Designing a minibinder against a putative acetyltransferase

The target is a putative acetyltransferase, or possibly one domain of it: MSKEINIRPFIQKDFQRLCQIHDPARQEELDLANLSEAFIPLSIAADREGLFDYQILVAEMEGFVVGFVAFTDDELAWLYVDREYSRLGIGTSLVNVVLKKMHEPISIEVLNGNTPALNFYQKFGFEIVKTESGQMPGNEEFSVTVHILRK

The starting binder has this sequence: QDPDPRDMTRAEARAFYDWLSDEIPFLVREIARLEEAGEEGSPYYAFAQRTLARYRRLRRIFRRALFPSSQPFAID

In silico complex, binder last:
């Protein structure tokens, strides 16, 4: 655990790496929510779900992008870490940086069934305040249930 | 004054969301064209950038009103 995690703004040349990070992690997340058939790769989902409507930071180790977070002043909207770089504190580093930039109350929405994400965000003081259901943006034939967390 | 999805029917809010989704790519392309032309100092460039930022904020607000968002998370 001696290697440095560097967090910087997203640049467009990172996007291919974001796809490589996102797609396996998203498949795993959807499996936990019993939504395996709802998977859309980031190359398509970025437009459909408006990834670029957010501020984006990336995490690097030795110049290699290994995670990213998308956020606003009061919403943490996307968070992904490369599955091959798990358990290195990358997600924690990304969250700590963005929480310093954000203004409480802060909202996160987590898919029902994604217990690892719930446990992770609860460590930062987030608590479930509501559960709601609706159609998945950009993929509306699928219904999703999300827990709304707030801190 | 920005439009508010709470003052609309769901169909009206959806139509505005779709309109924003059509408009944003045109602004992105226009800004890129101005940058290639060296026009970053022009009032039109500044207006286009402010308009894009406003439309992206509105699209986030309307997306949240119309859909739950999903927040994927892999193991830390």
């Amino acid at each position: 655990m001696s290697k440095e995690i560097n967090i910087r703004p997203f640049i467009q040349k990172d996007f291919q790496r974001l796809c490589q990070i996102h797609d396996p992690a998203r498949q795993e997340e959807l499996d936990l929510a019993n939504l395996s058939e709802a998977f859309i790769p980031l190359s398509i989902a970025a437009d459909r779900e408006g990834l670029f409507d957010y501020q984006i930071l990336v995490a690097e180790m030795e110049g290699f992008v290994v995670g990213f977070v998308a956020f606003t002043d009061d919403e943490l909207a996307w968070l992904y870490v490369d599955r091959e770089y798990s358990r290195l504190g990358i997600g924690t580093s990304l969250v700590n940086v963005v929480l310093k930039k954000m203004h409480e109350p802060i909202s996160i929405e987590v898919l029902n069934g994604n217990t690892p994400a719930l446990n992770f965000y609860q460590k930062f003081g987030f608590e479930i305040v509501k559960t709601e259901s609706g159609q998945m943006p950009g993929n509306e034939e699928f219904s999703v249930t999300v827990h709304i967390l707030r801190k | 004054q920005d439009p508010d999805p709470r003052d609309m029917t769901r169909a009206e809010a959806r139509a505005f969301y779709d309109w924003l989704s059509d408009e944003i790519p045109f602004l992105v392309r226009e800004i890129a064209r101005l940058e290639e032309a060296g026009e970053e100092g022009s009032p039109y460039y500044a207006f286009a950038q402010r308009t894009l930022a406003r439309y992206r904020r509105l699209r986030r607000i309307f997306r949240r009103a119309l859909f739950p968002s999903s927040q994927p998370f892999a193991i830390d």

Every structure and outcome here comes from computation, and nothing has been measured.

1. What does P72A do to the starting design, our first template? The binder's loop residue Pro72 only grazes the target's Glu29 and Leu79. The edit is predicted to stabilize the complex, and this mutant becomes the template. Ala72 rests against target Tyr121, and neighboring Gln71 gains a backbone hydrogen bond to target Leu79. Removing proline's ring probably lets the loop settle.

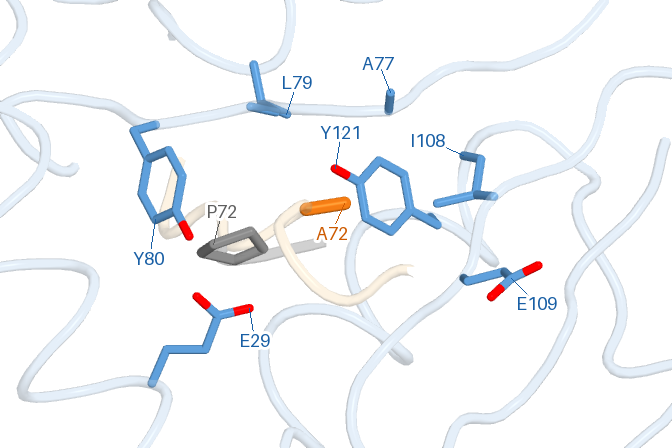
P72A near target Glu29, Leu79 and Tyr121, with the old side chain gray, the new one orange and target residues blue. Only one of the repeated predictions is pictured each time, with dashes for its possible hydrogen bonds; a bond that most other predictions lack is treated as absent in the text.

2. How does R14L fare in the binder's first helix, where Arg14 forms a salt bridge with target Glu140? It is predicted to be severely damaging, so the template stands. Leu14 finds no lasting partner, and some distant contacts disappear. The charge pair likely anchors this helix.

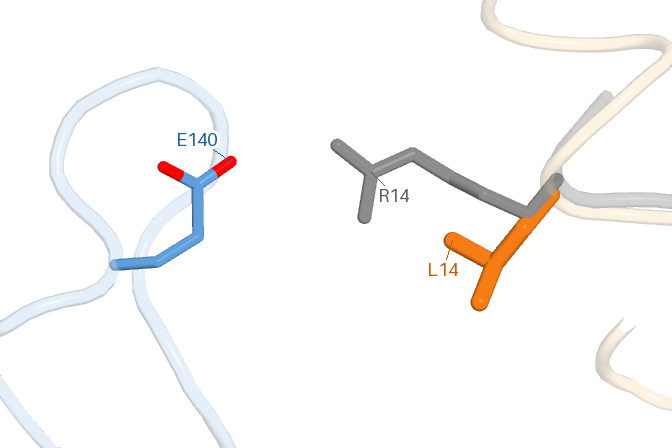
R14L beside target Glu140.

3. What about R64K in the second helix, where the binder's Arg64 pairs with target Asp74 and lies against Glu75? The edit is predicted to be tolerated, with no gain, and is left behind. Lys64 hydrogen-bonds to target Ser107 instead. Keeping a positive charge near the acidic pair may be enough.

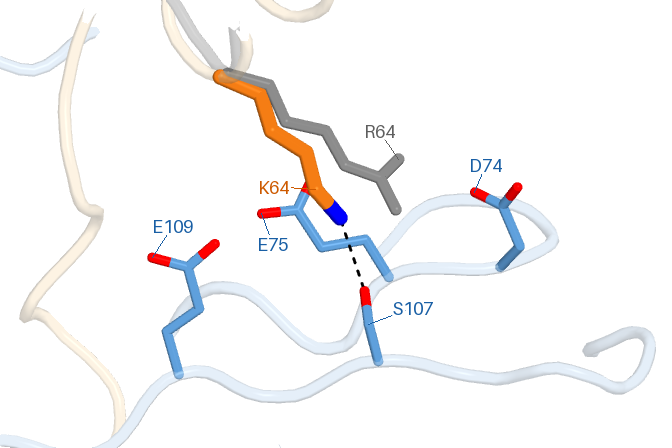
R64K with target Asp74, Glu75 and Ser107.

4. Where does P68N lead, given that the binder's loop residue Pro68 sits against target Gly134, Val144 and Val146? It brings a predicted gain and joins the template. Asn68 hydrogen-bonds to target Glu109, Glu132 and the Gly134 backbone, and pairs its own backbone with Gln135. Proline has neither a side-chain amide nor a backbone NH, so asparagine plausibly satisfies polar groups it could not.

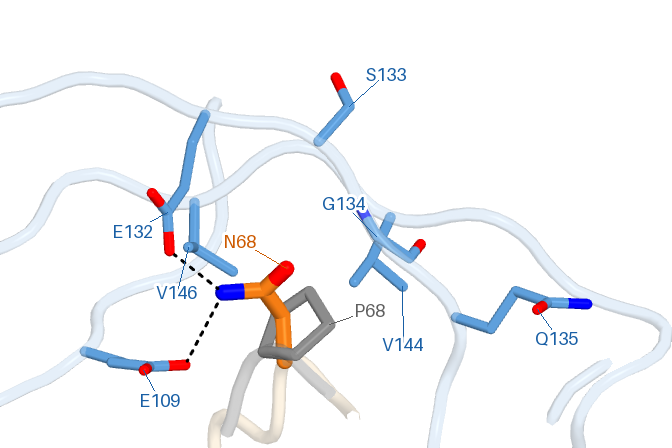
P68N among target Glu109, Glu132, Gly134 and Gln135.

5. What follows from R64L? The binder's Arg64 now contacts target Asp74, Glu75 and Ser107, and lies near the like-charged Arg150. The edit is computed to be highly unfavorable and is dropped. The mutant cannot be placed reliably on the target, so its contacts are unknown. Presumably a purely hydrophobic side chain suits this polar patch poorly.

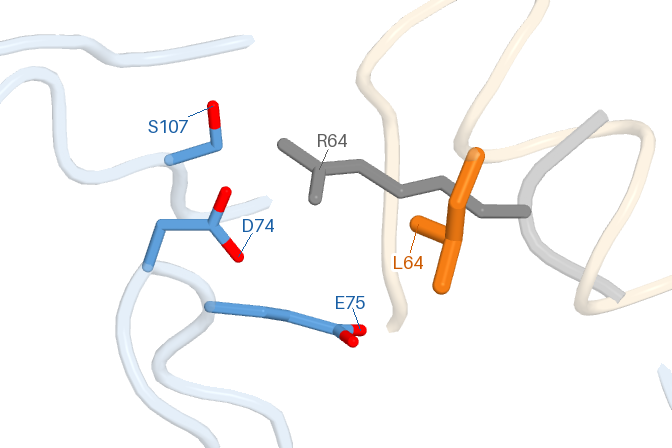
R64L near target Asp74, Glu75 and Ser107.

6. How does the second helix respond to R60Y? The binder's Arg60 hydrogen-bonds to the backbone of target Asp53 and leans on Asp53, Tyr54 and Thr72. The predicted loss is large, and the template is unchanged. No dependable bound arrangement emerges, so we can only suspect that a rigid ring fits badly here.

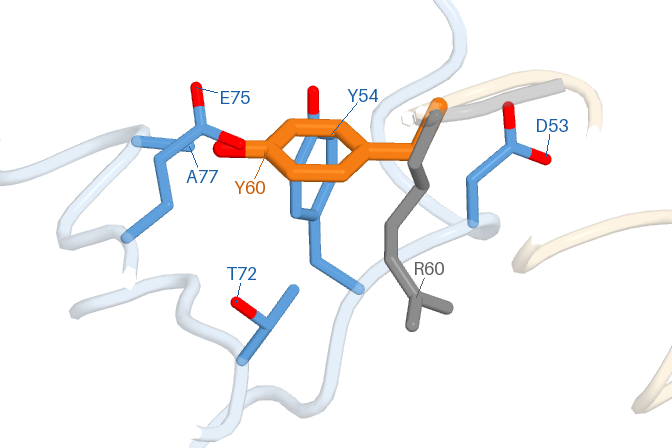
R60Y overlaid on the template's pose, with target Asp53, Tyr54 and Thr72.

7. What happens with Q71R? The binder's Gln71 hydrogen-bonds to target Glu49 and Tyr80, lies along Trp78 and Tyr80, and pairs backbones with Leu79. The edit is predicted to be advantageous and enters the template. Arg71 keeps the aromatic contacts and backbone pairing, forms a salt bridge with Glu49 and hydrogen-bonds to target His22. Its longer reach seems to outweigh meeting the target's like-charged Arg26.

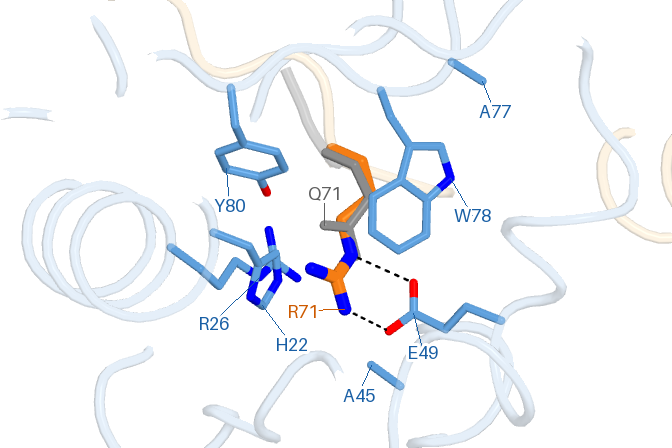
Q71R among target His22, Arg26, Glu49, Trp78 and Tyr80.

8. And R60V, with the binder's Arg60 still touching target Asp53, Tyr54 and Thr72? This is computed to be favorable, and the mutant becomes the template. Val60 touches just Asp53 and Tyr54, so the contacts alone do not explain the gain. Perhaps a compact side chain fits more easily than flexible arginine or bulky tyrosine.

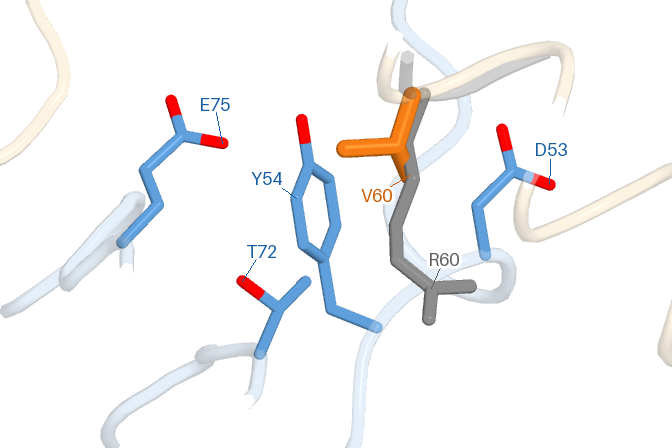
R60V with target Asp53, Tyr54 and Thr72.

9. What does V60I change, where the binder's Val60 meets target Asp53 and Tyr54? Predicted stability stays about level, and valine remains. Ile60 also reaches target Thr72, but that extra contact apparently adds little.

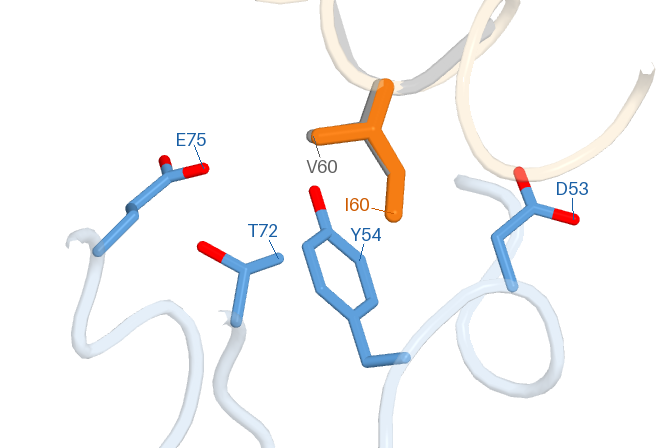
V60I with target Asp53, Tyr54 and Thr72.

10. How does I75T play out near the binder's C-terminus, where Ile75 rests on target Ser86? It is predicted to be neutral and is not kept. Thr75 merely brushes target Val81 and Gly91, suggesting that this side chain contributes little.

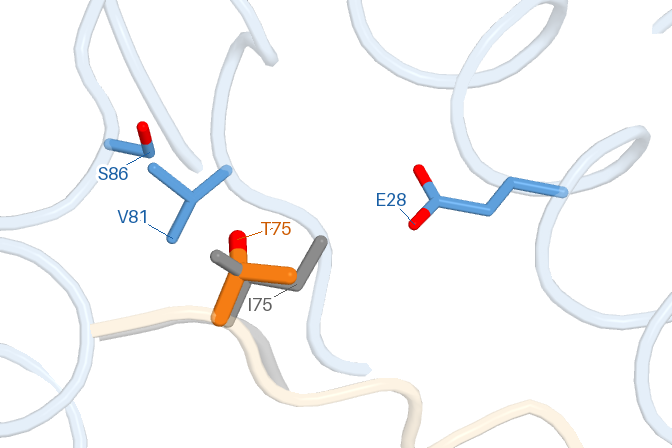
I75T near target Val81 and Ser86.

11. What comes of R64Y, when the binder's Arg64 forms salt bridges with target Asp74 and Glu75? The edit is predicted to destabilize the complex, so arginine stays. Tyr64 gives up those bridges and hydrogen-bonds to target Arg150. Together with lysine and leucine, this suggests that a polar tip helps and a positive charge helps more.

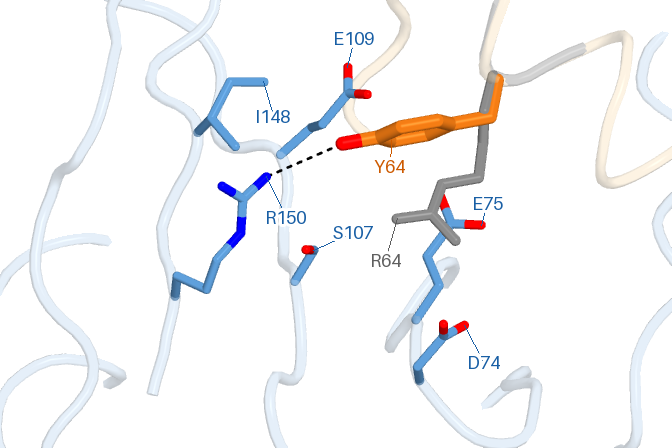
R64Y with target Asp74, Glu75 and Arg150.

12. What is the effect of F67Y, where the binder's Phe67 lies across target Gln135, Pro137 and Glu140? It is predicted to be tolerated without benefit, and phenylalanine stays. Tyr67 keeps these contacts and adds a hydrogen bond to Glu140. The shared ring probably does the work, since the new bond must compete with water.

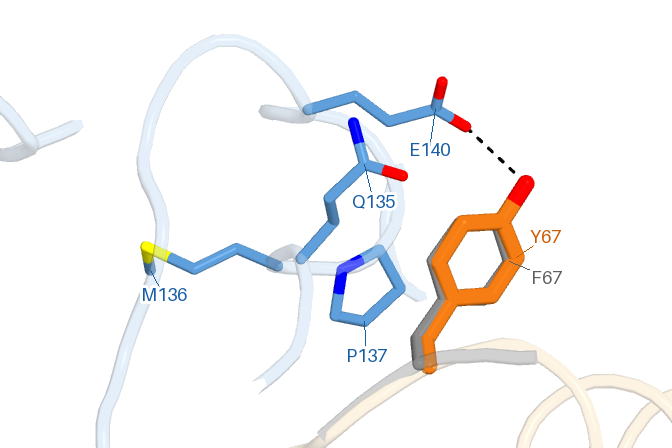
F67Y against target Gln135, Pro137 and Glu140.

13. What do we get from A72W, with the binder's Ala72 touching target Tyr121? The computed outcome is essentially unchanged, as is the template. Trp72 spreads over target Leu79, Asn114, Pro116, Ala117, Phe120 and Tyr121, and its backbone bonds to Glu29 and Asn114. The binder's Phe73 and Ala74 lose contacts in that same region, so the changes may cancel.

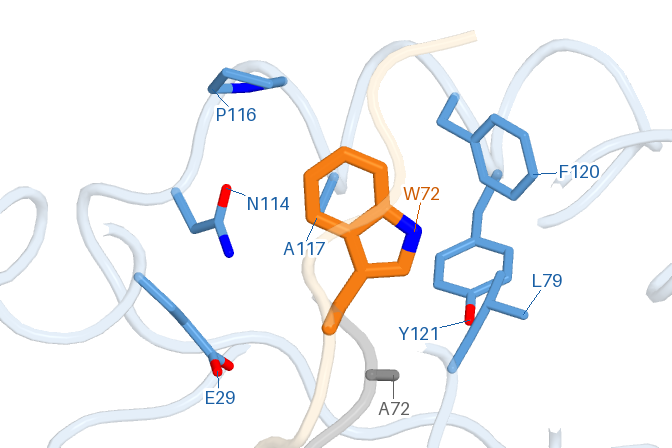
A72W among target Leu79, Asn114, Phe120 and Tyr121.

14. And A72L, starting from that same contact with target Tyr121? There is no clear predicted gain or loss, so alanine remains. Leu72 touches target Trp78, Leu79, Ile108 and Tyr121, while its binder neighbors again surrender contacts. Escaping proline seems to matter more than size here.

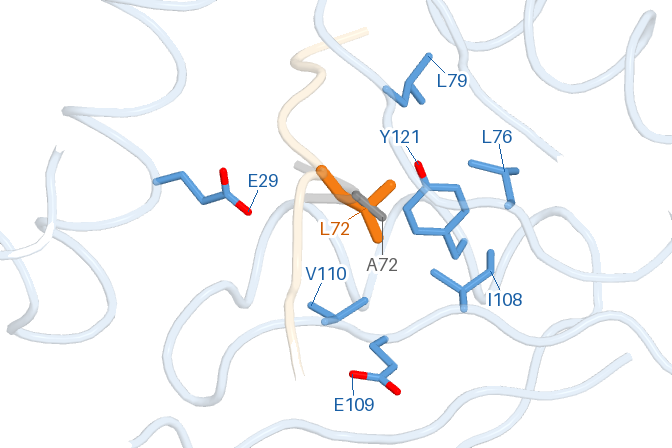
A72L among target Leu79, Ile108 and Tyr121.

15. How does R56E fare in the second helix? The binder's Arg56 lies against target Phe52 and forms a salt bridge with Asp53. The edit is predicted to destabilize the complex strongly and is discarded. Glu56 loses Phe52 and sets its negative charge beside Asp53, likely turning attraction into repulsion.

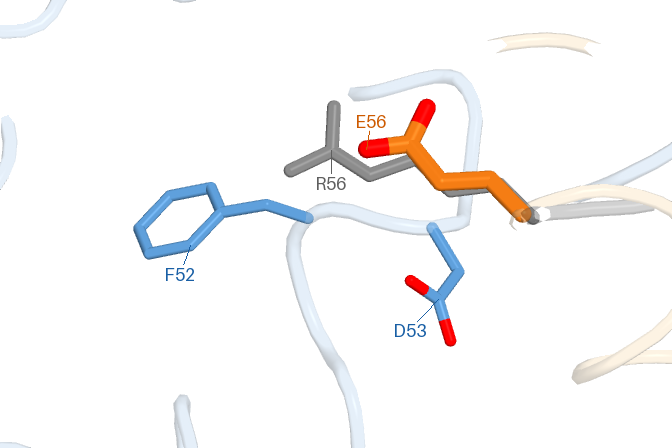
R56E with target Phe52 and Asp53.

16. What results from R71Y? The binder's Arg71 bonds to target His22 and Glu49 and lies against Arg26, Trp78 and Tyr80. The edit is computed to be about neutral and is not adopted. Tyr71 loses His22 but retains the packing and the backbone pairing with target Leu79, and hydrogen-bonds to Glu49. A large side chain with a donor tip appears sufficient, charged or not.

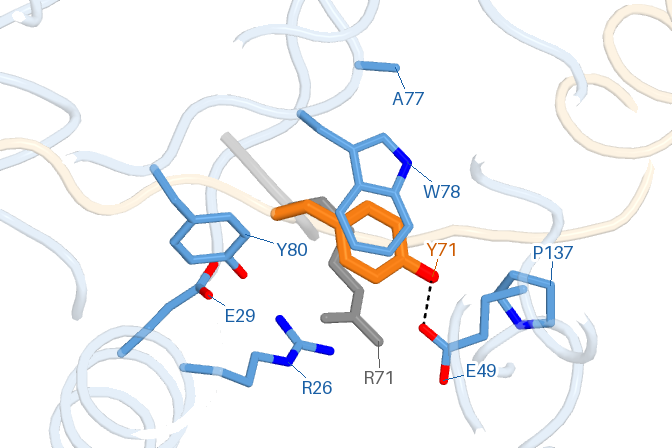
R71Y among target Arg26, Glu49, Trp78 and Tyr80.

17. Where does S70R take us? The binder's Ser70 touches target Leu111 and hydrogen-bonds to Arg26 through both side chain and backbone. The edit is predicted to be damaging, and serine stays. Arg70 turns toward target Glu75, Ala77 and Glu109, forming a salt bridge with Glu75. That apparently fails to repay the lost Arg26 bonds and the contacts lost by the binder's Ala74 and Asp76.

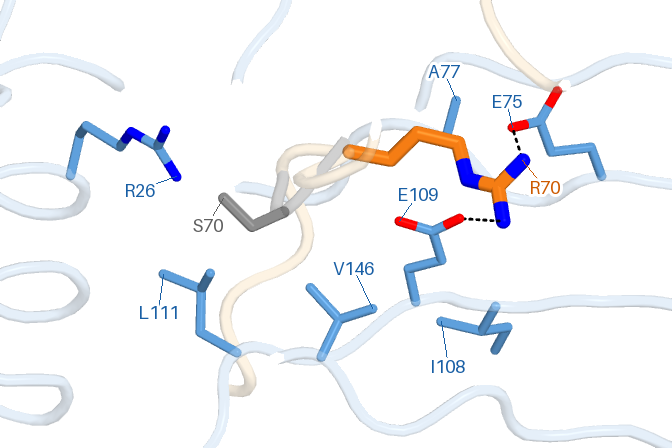
S70R with target Arg26, Glu75, Glu109 and Leu111.

The best design carries R60V, P68N, Q71R and P72A, and is predicted to form a much more stable complex than the start: QDPDPRDMTRAEARAFYDWLSDEIPFLVREIARLEEAGEEGSPYYAFAQRTLARYRRLRVIFRRALFNSSRAFAID

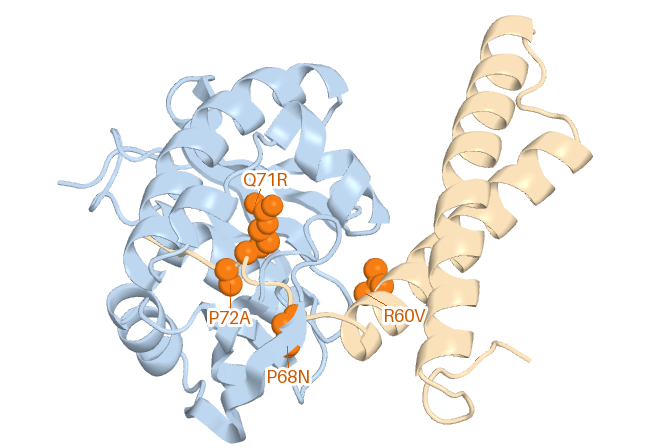
The final complex, with the target pale blue, the binder pale orange and the changed side chains as orange spheres.

What, then, does this target want? On the binder's helices, the predictions favor positive charges facing target acids: Arg14 at Glu140, Arg56 at Asp53, and arginine or lysine at 64 near Asp74 and Glu75. Between them, position 60 does best with valine or isoleucine.

In the binder's loop, they favor an aromatic ring at 67, asparagine at 68 for hydrogen bonding, serine at 70, and arginine or tyrosine at 71 to span target Trp78, Tyr80 and Glu49. Position 72 accepts alanine, leucine or tryptophan, and 75 accepts isoleucine or threonine. The binder's Arg59, Arg63, Phe73 and Asp76 also support the modelled interface, though none was varied.

The predictions argue against proline at 68 or 72, tyrosine at 60, arginine at 70, an acid at 56, and removing the charge at 14 or 64. Extra contacts alone promise no predicted gain, especially when neighbors lose theirs.